Client: My target is the ribonuclease P protein component from a Patescibacteria bacterium: MLKKINIIRLKKEFEEIRTRGEIHQSPIFGLVTLDIRSEGESRFGFVISKKISKKAVVRNKIRRLLAESVRVNLKNIKKGYLVLFLVKKEIIGMKFGEVETEVKRMFERMGIKKQEKRLGVEG

The starting binder is a nanobody of 114 residues: QVQLVESGGGLVQVGGSLRLSCVVSGSISNFLSMGWYRQAPGKRREMVADIMAGFFENYAGSVKGRFTISRDNAKKTSYLQMNNVKPEDTGVYYCRLDYRRPYWGQGTQVTVSS

Here is the predicted structure of the unmutated complex.
Amino acid sequence: MLKKINIIRLKKEFEEIRTRGEIHQSPIFGLVTLDIRSEGESRFGFVISKKISKKAVVRNKIRRLLAESVRVNLKNIKKGYLVLFLVKKEIIGMKFGEVETEVKRMFERMGIKKQEKRLGVEG
Amino acid sequence: QVQLVESGGGLVQVGGSLRLSCVVSGSISNFLSMGWYRQAPGKRREMVADIMAGFFENYAGSVKGRFTISRDNAKKTSYLQMNNVKPEDTGVYYCRLDYRRPYWGQGTQVTVSS
């Protein structure tokens, strides 16, 4: 489970990202990102419309897949970002590995992935 | 440089229909959201409908099933189709565009006669 500190919760956070965020498209979701220029933890939101599925169990499953994809990659993500996932119906039926692969690809393209350091360069 | 011009407002009977248009001018090609807000006299401006990221539609609960937002990218135009209008839909309707900051149109009056 993604920790509470990494979840967008405040109304002002949602308003800020909806107004100032930068959109990046993937076949299975749109990703809105905003650098709030803070040393705090990055925060994530997952918006899944009832148009995707009227069944809450299906929407919650999708939310958990995306949240887990973020959680397992959290150490490689820069701090100080707000990130909002706007889910597309094409995600329905996808497996965790497929979802995680696309999340990682998008994080790299958006520049919120930490730069890798080569082993021994600093040590 | 970015200007939003609303049109299509006017008088409409309860239960009737009206279509609002918003034309975007200026050099802008990658905007976050485009949508409609409204303000009745003595009330706060409220969201009616928007399209975020070019595909994600949101509606206020009071208009779900009655209003439909759409856009024509070639004409740089957003439409709000208002069906089965009610007296509480009366107000000034503003087009909003989010591109690093909000941009607002001048508004168009919609009056629902009982």
């Amino acid at each position: 489970m993604l920790k509470k500190i990494n979840i967008i919760r405040l109304k002002k956070e949602f308003e800020e990202i909806r107004t100032r965020g930068e959109i990046h498209q993937s076949p299975i979701f749109g990703l809105v990102t905003l650098d709030i220029r803070s040393e705090g933890e990055s925060r994530f939101g997952f918006v899944i419309s009832k148009k995707i599925s009227k069944k809450a169990v299906v929407r919650n499953k999708i939310r958990r897949l995306l949240a887990e994809s973020v959680r397992v990659n959290l150490k490689n993500i820069k701090k100080g970002y707000l990130v909002l996932f706007l889910v597309k119906k094409e995600i329905i039926g996808m497996k965790f590995g497929e979802v995680e692969t696309e999340v990682k690809r998008m994080f790299e393209r958006m520049g919120i992935k930490k730069q890798e350091k080569r082993l021994g360069v600093e040590g | 440089q970015v200007q939003l011009v609303e049109s299509g407002g006017g008088l409409v009977q309860v239960g009737g229909s009206l279509r609002l248009s918003c034309v975007v001018s200026g050099s802008i090609s990658n905007f976050l959201s485009m949508g409609w807000y409204r303000q009745a006299p003595g009330k706060r401006r409220e969201m009616v409908a928007d399209i975020m990221a070019g595909f994600f539609e949101n509606y206020a609960g009071s208009v779900k099933g009655r209003f439909t937002i759409s856009r024509d990218n070639a004409k740089k135009t957003s439409y709000l189709q208002m069906n089965n209008v009610k007296p509480e839909d009366t107000g000034v309707y503003y087009c909003r565009l989010d591109y690093r900051r909000p941009y607002w149109g001048q508004g168009t009056q919609v009056t629902v006669s009982s």

What does the site look like?

Consultant: It combines a helix carrying the target's Glu15, Arg18 and Thr19 with strands presenting the hydrophobic Ile23, Val32, Val47 and Leu86. The binder's CDR2 lies across the strands, CDR3 meets the helix, and Leu32 of CDR1 touches both. Salt bridges join binder Asp50, Glu57 and Arg96 to target Arg18, Lys51 and Glu15, respectively. Numbering is sequential along each chain and follows no antibody scheme. Every structure and every effect on binding here is computed rather than measured.

Client: Does changing the binder's Leu32 to Val sacrifice predicted binding strength?

Consultant: No, predicted strength improves, and this becomes the best design so far. Like the leucine, the valine rests against target Arg18, Gly21 and Val32, so the contacts alone don't explain the gain. A shorter hydrophobic side chain may fit more comfortably between helix and strands.

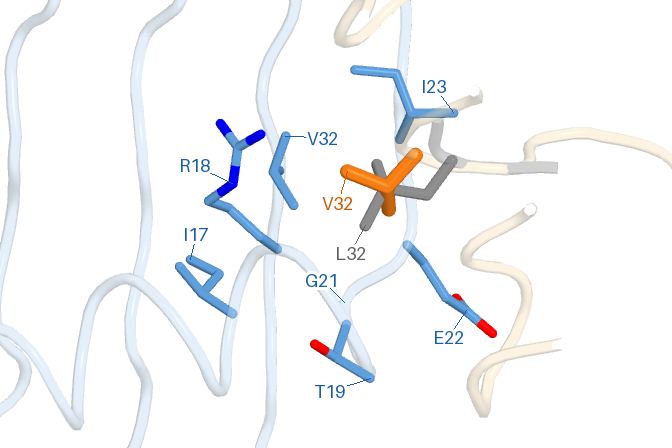
Binder Leu32 to Val beside target Arg18, Gly21 and Val32, with the old side chain gray, the new one orange and target residues blue. Each close-up shows one of several predicted models, with close polar atoms joined by dashes; the discussion ignores those that don't recur across predictions.

Client: Is a design with Val32 to Ile, Asp50 to Ile and Asp98 to Asn likely to gain or lose predicted affinity?

Consultant: It is predicted to lose a great deal, so the swaps are dropped. The binder can no longer be placed reliably, leaving its new contacts unknown. Isoleucine cannot replace the salt bridge from Asp50 to target Arg18, a plausible cause, though the other swaps could contribute.

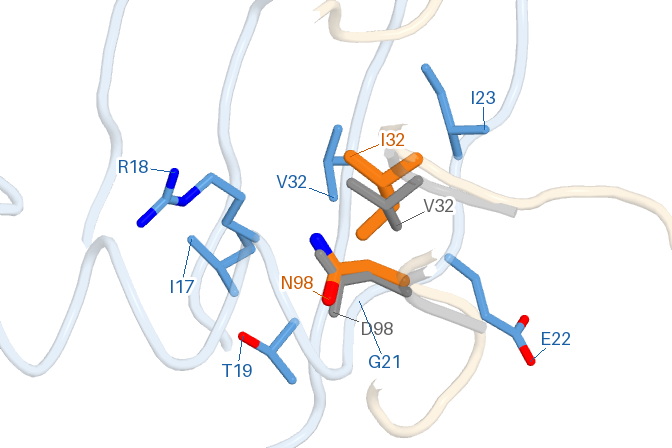
Binder Val32 to Ile and Asp98 to Asn near target Arg18, Thr19 and Gly21.

Client: Imagine the best design so far with Val32 to Ile, Arg96 to Gly and Tyr99 to Phe. How would its computed affinity compare?

Consultant: Computed affinity is far lower, and no dependable binding position emerges. Binder Arg96 has a salt bridge to target Glu15 and a hydrogen bond to Thr19, which binder Tyr99 only grazes. Removing the arginine side chain looks costly, but Ile32 appears in this loss and the previous one, so it remains a suspect.

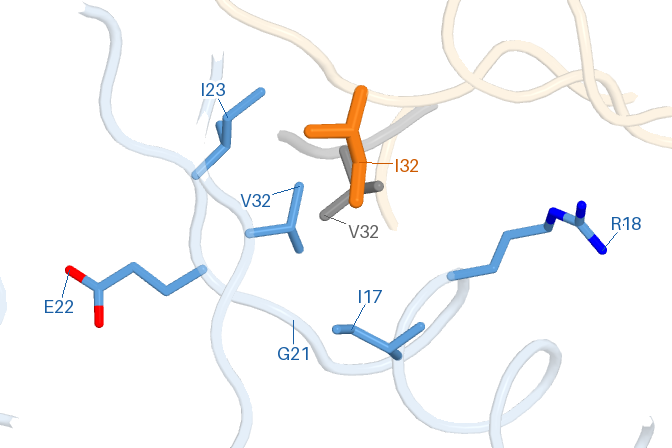
Binder Val32 to Ile beside target Arg18, Gly21 and Ile23.

Client: With Phe55 to Gly, Phe56 to Tyr and Arg101 to Glu, does the modelled binder hold on any differently?

Consultant: Yes, it is predicted to lose much of its hold, and its placement becomes uncertain. Beforehand, Phe55 covers target Leu86, Val87 and Lys88, Phe56 meets target Val47 and Ser49, and Arg101 brushes target Thr19. Glycine removes a whole ring's worth of packing, though that can't be separated from the added hydroxyl or the charge reversal.

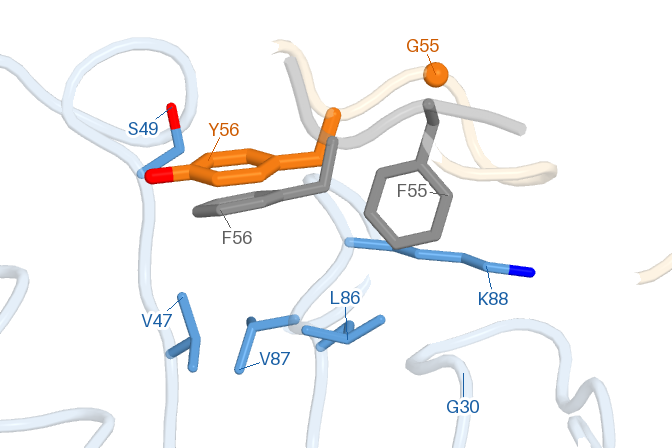
Binder Phe55 to Gly and Phe56 to Tyr, overlaid on the earlier pose, near target Val47, Leu86 and Lys88.

Client: Do Phe55 to Leu and Asp98 to Ile sacrifice predicted strength?

Consultant: Yes, predicted strength drops sharply, with no trustworthy arrangement of the complex. Leucine may cover the target's Leu86 to Lys88 stretch less well than a flat ring, or a branched isoleucine may crowd target Thr19, where Asp98 rests. The design with only Leu32 to Val stays ahead.

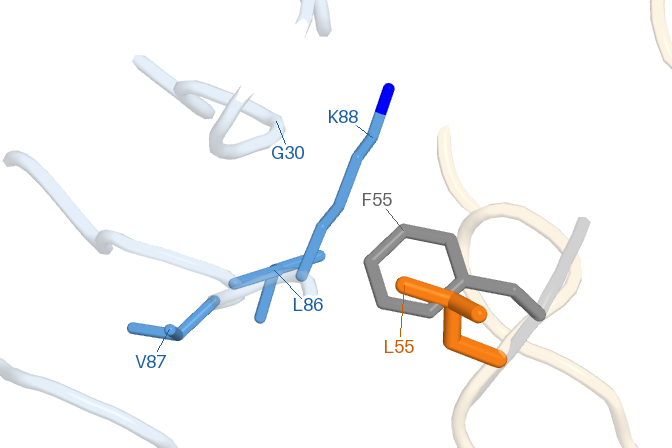
Binder Phe55 to Leu beside target Leu86, Val87 and Lys88.

Client: Would you expect a gain or loss of affinity from Ala53 to Gly, Asn58 to Thr and Asp98 to Ala?

Consultant: A gain is expected, and all three swaps carry forward. Binder position 53 trades packing on target Ile23 for a backbone hydrogen bond to Gln25, also seen in the starting design. Position 58 gives up a faint touch on target Arg18, and Ala98 stays against target Thr19 without the charge.

Elsewhere, binder Val32 now reaches target Glu22 and Ile23, and the binder's framework Tyr37 hydrogen bonds to target Arg18. Smaller side chains may let the loops settle closer, but no single swap can take the credit.

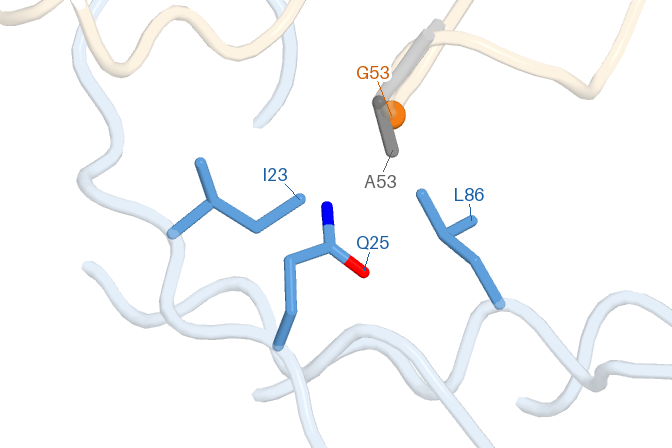
Binder Ala53 to Gly near target Ile23, Gln25 and Leu86.

Client: Suppose a design differs from that one only by Arg100 to Gly. How does its predicted affinity compare?

Consultant: Predicted affinity is lower, so Arg100 stays. This CDR3 arginine lies against target Glu22, forms a salt bridge with it, and makes a backbone-to-backbone hydrogen bond with target Gly21. Glycine only skims the target's Thr19 to Gly21, and binder Arg96 and Tyr99 lose packing too, suggesting that the arginine steadies the loop.

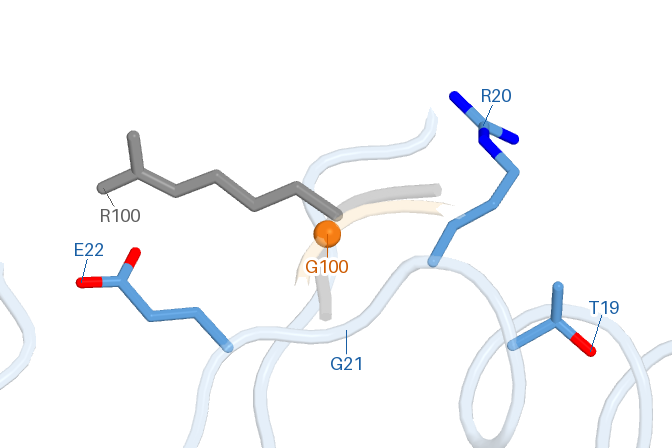
Binder Arg100 to Gly beside target Thr19, Arg20, Gly21 and Glu22.

Client: If we swap Met52 to Leu and Phe56 to Val, does the predicted hold change?

Consultant: Yes, the binder is predicted to hold on better, making this the best design so far. Met52 touches target Arg18, Leu84 and Leu86, while leucine keeps only Leu86. Val56 keeps target Val47 but gives up Ser49. The shrinking contacts don't explain the gain. Compact side chains may seat CDR2 more easily, though either swap could be responsible.

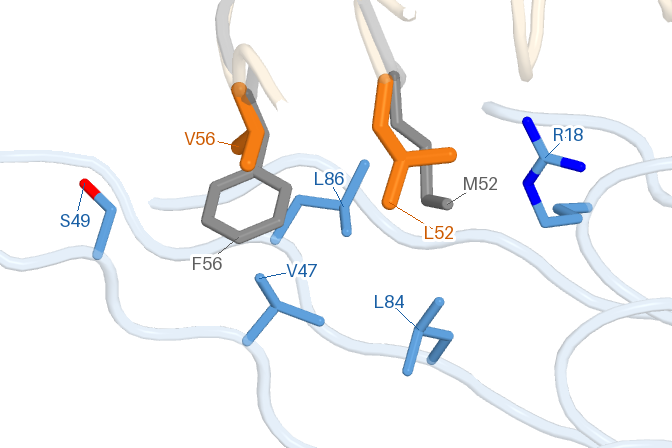
Binder Met52 to Leu and Phe56 to Val near target Arg18, Val47 and Leu86.

Client: Do Val32 to Arg, Gly53 to Gln and Phe55 to Glu cost any computed strength?

Consultant: Yes, computed strength falls steeply, and the binder finds no convincing position. Two hydrophobic residues become charged, one facing target Arg18 and Ile23, the other target Leu86. A side chain also appears where the binder's backbone bonds to target Gln25. Any of these could disrupt the fit.

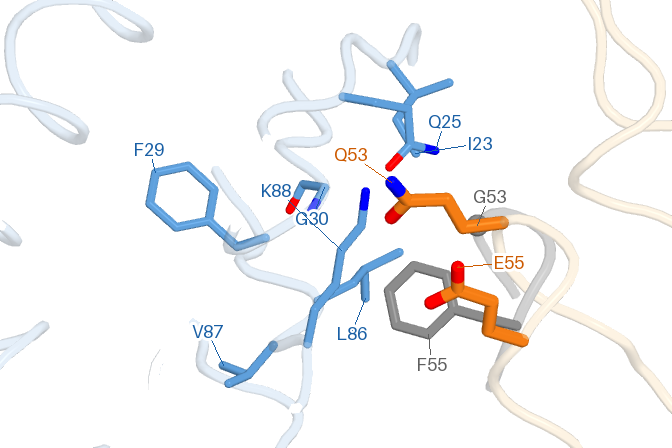
Binder Gly53 to Gln and Phe55 to Glu, overlaid on the earlier pose, near target Gln25, Leu86 and Lys88.

Client: Is Ser33 to Asp likely to raise or lower predicted affinity?

Consultant: It is predicted to lower it greatly. The serine's hydrogen bond to target Arg18 becomes a salt bridge, which sounds attractive. However, binder Tyr37 loses its hydrogen bond to that arginine, and binder Arg96 no longer sits close to it. Arg18 already pairs with binder Asp50, so I infer that a second acid rearranges a well-fitted network, outweighing any relief from separating two positive charges.

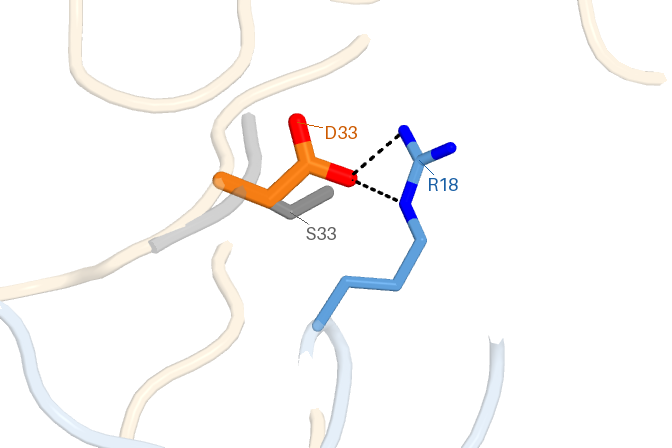
Binder Ser33 to Asp beside target Arg18.

Client: Picture the best design so far with just Phe31 to Tyr. Where does its modelled affinity stand?

Consultant: Modelled affinity is roughly unchanged, and the swap isn't kept. Either ring makes only glancing contact with target Ile23, so the extra hydroxyl probably has little to act on.

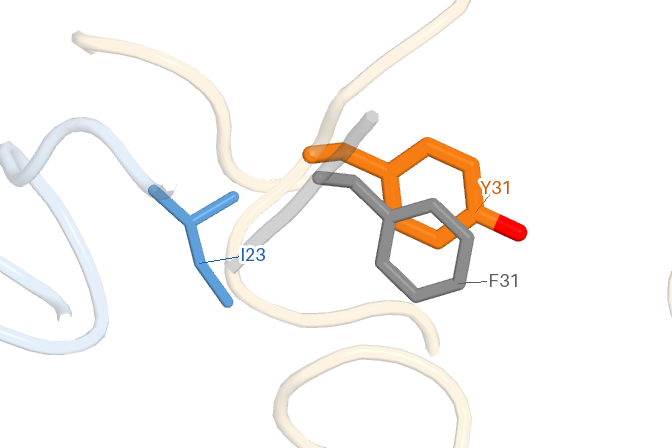
Binder Phe31 to Tyr beside target Ile23.

Client: Does the binder's Val32 to Phe alter its predicted grip?

Consultant: Yes, the predicted grip is much weaker. Valine nestles among target Arg18, Gly21, Glu22, Ile23 and Val32. The ring reaches target Ile17 and Leu86 but leaves Gly21 and Glu22. Meanwhile, binder Tyr37 loses its bond to target Arg18, and binder Val56 comes off target Val47. The bulk seems to shift the binder at the expense of contacts elsewhere.

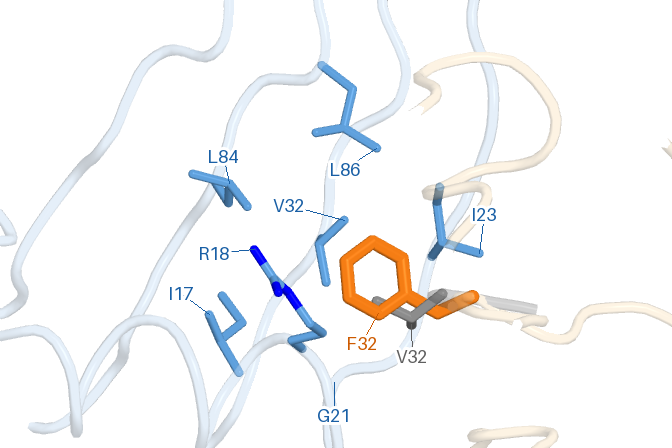
Binder Val32 to Phe among target Ile17, Arg18, Ile23, Val32 and Leu86.

Client: Is predicted strength sacrificed with Phe31 to Val and Leu52 to Phe?

Consultant: Yes, the predicted loss is large. Position 31 still just brushes target Ile23, while Phe52 adds target Arg18, Val32 and Leu84 to its contact with Leu86. Yet the binder's Tyr37 hydrogen bond disappears, as does the packing of Val56 and Arg100 on target Val47 and Glu22. The ring may act as a wedge, although its effect isn't isolated.

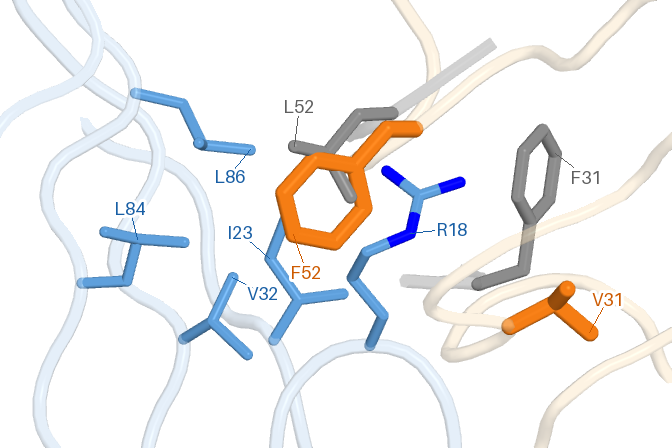
Binder Leu52 to Phe and Phe31 to Val near target Arg18, Ile23, Leu84 and Leu86.

Client: Should we expect Val32 to Met, Phe55 to Glu and Pro102 to Gln to gain or lose affinity?

Consultant: A large loss is expected. Met32 picks up target Thr19 but abandons Gly21 and Glu22. Glu55 keeps only target Lys88, without forming a salt bridge, and Gln102 rests on target Thr19 as proline does. Binder Tyr37 again loses its bond to target Arg18. Poorer fit at 32 and lost hydrophobic cover at 55 are both plausible causes.

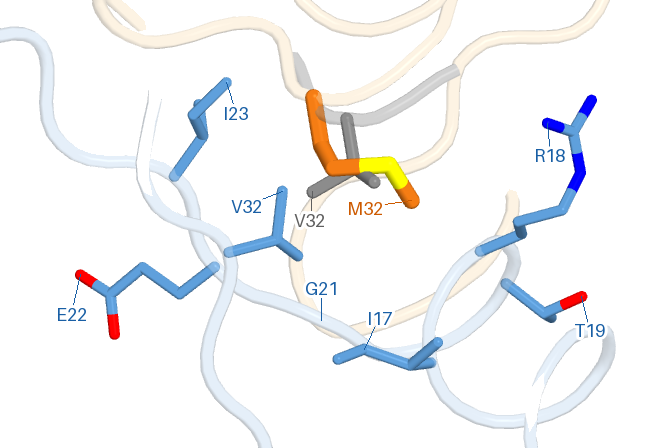
Binder Val32 to Met beside target Arg18, Thr19, Ile23 and Val32.

Client: If the only difference is Phe55 to Val, how does computed affinity compare?

Consultant: Computed affinity is lower than for the best design so far. Valine still meets target Lys88 but loses Leu86 and Val87. Since this swap stands alone, it suggests that being hydrophobic isn't enough here and that the ring's reach matters.

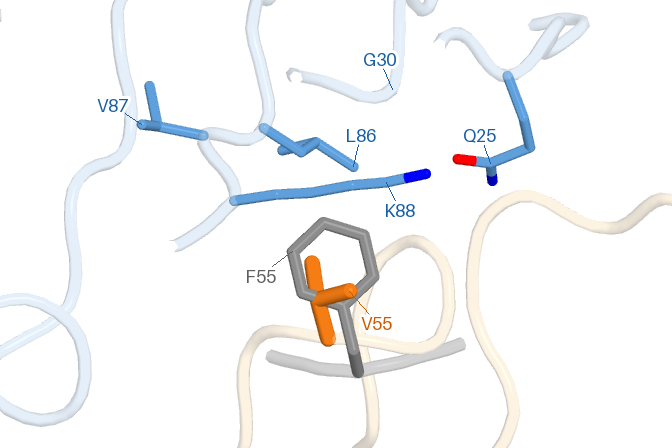
Binder Phe55 to Val near target Leu86, Val87 and Lys88.

Client: With Tyr99 to Arg, is the binder predicted to hold on any differently?

Consultant: Not really. The predicted hold is about the same, and Tyr99 stays. Packing against target Glu22 gives way to a salt bridge with it. Charges must shed some water to pair up, which may make this an even trade.

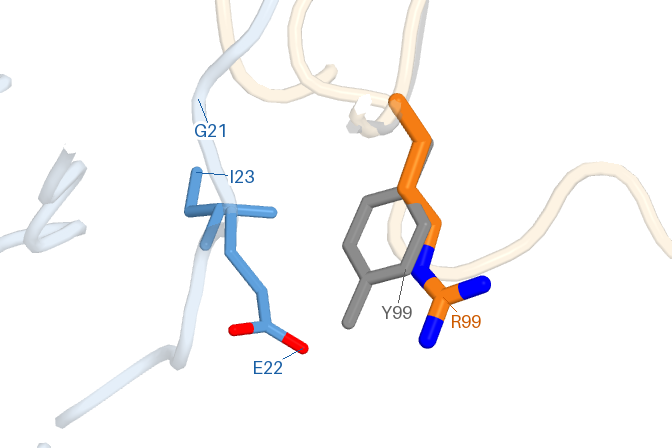
Binder Tyr99 to Arg beside target Gly21, Glu22 and Ile23.

Client: Do Gly53 to Val and Arg101 to Ser give up modelled binding strength?

Consultant: Yes, modelled strength falls a long way, and the new contacts can't be assigned reliably. Arg101 only grazes target Thr19 and Arg20, whereas the Gly53 backbone bonds to target Gln25. I suspect that a branched side chain obstructs this close approach, but the serine can't be cleared.

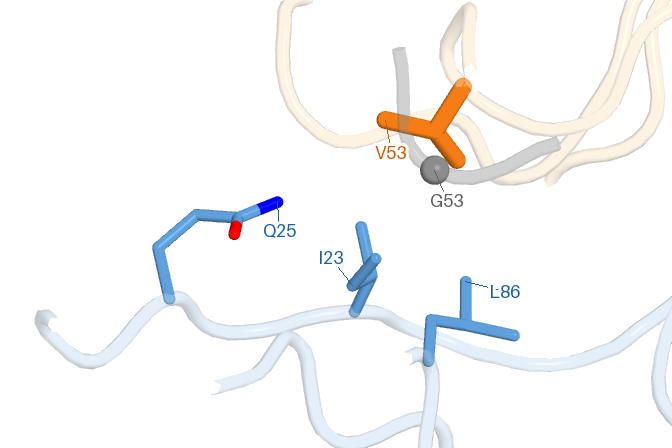
Binder Gly53 to Val near target Ile23, Gln25 and Leu86.

Client: Which way does predicted affinity move with Val32 to Gly, Arg96 to Leu and Pro102 to Asn?

Consultant: Predicted affinity moves far down, with no clear seat for the binder. Glycine removes the side chain between the target's helix and strands, leucine can't reproduce Arg96's polar bonds to target Glu15 and Thr19, and asparagine replaces a rigid proline against Thr19. Their shares of the loss are unknown.

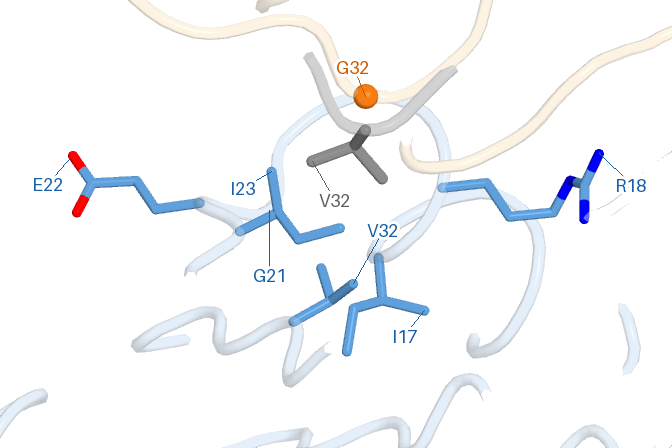
Binder Val32 to Gly beside target Arg18, Gly21, Ile23 and Val32.

Client: Imagine Ser33 to Asp, Leu52 to Ile and Gly53 to Leu together. How would expected affinity compare?

Consultant: Expected affinity is far lower, and the binding position is unresolved. Ser33 to Asp, facing target Arg18, is already very unfavorable alone and might suffice. The other swaps could also disturb the packing on target Leu86 and the backbone bond to target Gln25.

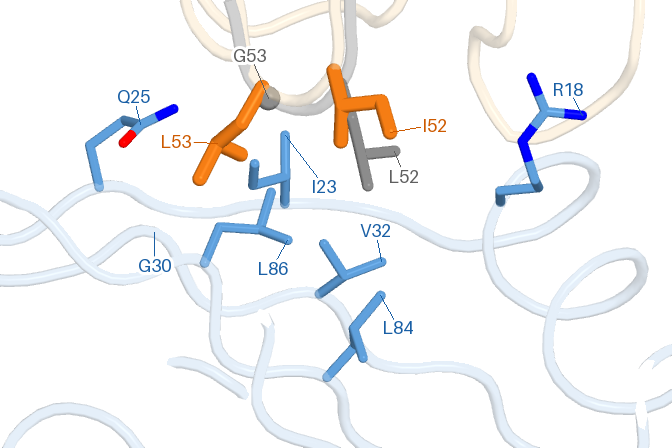
Binder Gly53 to Leu and Leu52 to Ile, overlaid on the earlier pose, near target Arg18, Gln25 and Leu86.

Client: Which design comes out best overall?

Consultant: The one combining Leu32 to Val, Met52 to Leu, Ala53 to Gly, Phe56 to Val, Asn58 to Thr and Asp98 to Ala. It is predicted to bind far better than the starting design, with a confidently modelled interface. Its sequence is: QVQLVESGGGLVQVGGSLRLSCVVSGSISNFVSMGWYRQAPGKRREMVADILGGFVETYAGSVKGRFTISRDNAKKTSYLQMNNVKPEDTGVYYCRLAYRRPYWGQGTQVTVSS

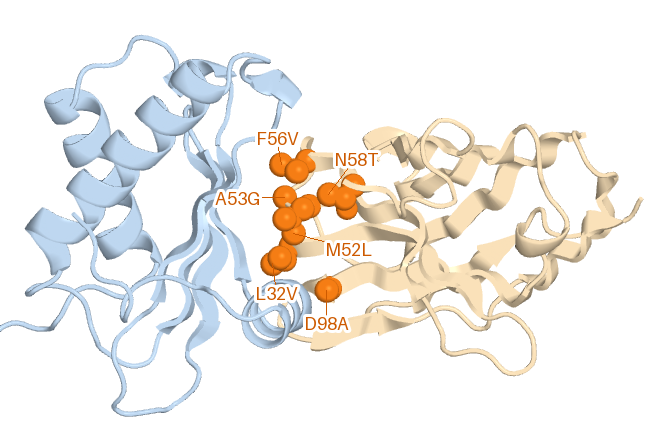
The whole final complex, with the target pale blue, the binder pale orange and side chains that differ from the start as orange spheres.

Client: What does this target want from a binder?

Consultant: The predictions favor a compact hydrophobic residue at binder position 32, where valine beats both leucine and phenylalanine. Across the target's strands, they favor the ring of Phe55 over target Leu86 to Lys88, with smaller neighbors: Leu52 on target Leu86, Val56 on target Val47, and Gly53 bonding through its backbone to target Gln25. Support for those three, and for Ala98 against target Thr19, comes only from combined swaps.

Around the helix, they favor a specific polar arrangement. Binder Ser33, Tyr37 and Asp50 surround target Arg18, binder Arg96 engages target Glu15 and Thr19, and binder Arg100 holds target Gly21 and Glu22. Single swaps support Ser33 and Arg100 directly. The salt bridge from binder Glu57 to target Lys51 persists but is untested, while position 31 tolerates tyrosine and 99 tolerates arginine.

The predictions argue against a ring at 32, an acid at 33, and trimming Phe55 or Arg100. Less certainly, they disfavor bulk at 52 or 53 and replacing Asp50 or Arg96. Above all, they favor keeping the network around target Arg18 intact, even over a swap that offers more packing or a new salt bridge.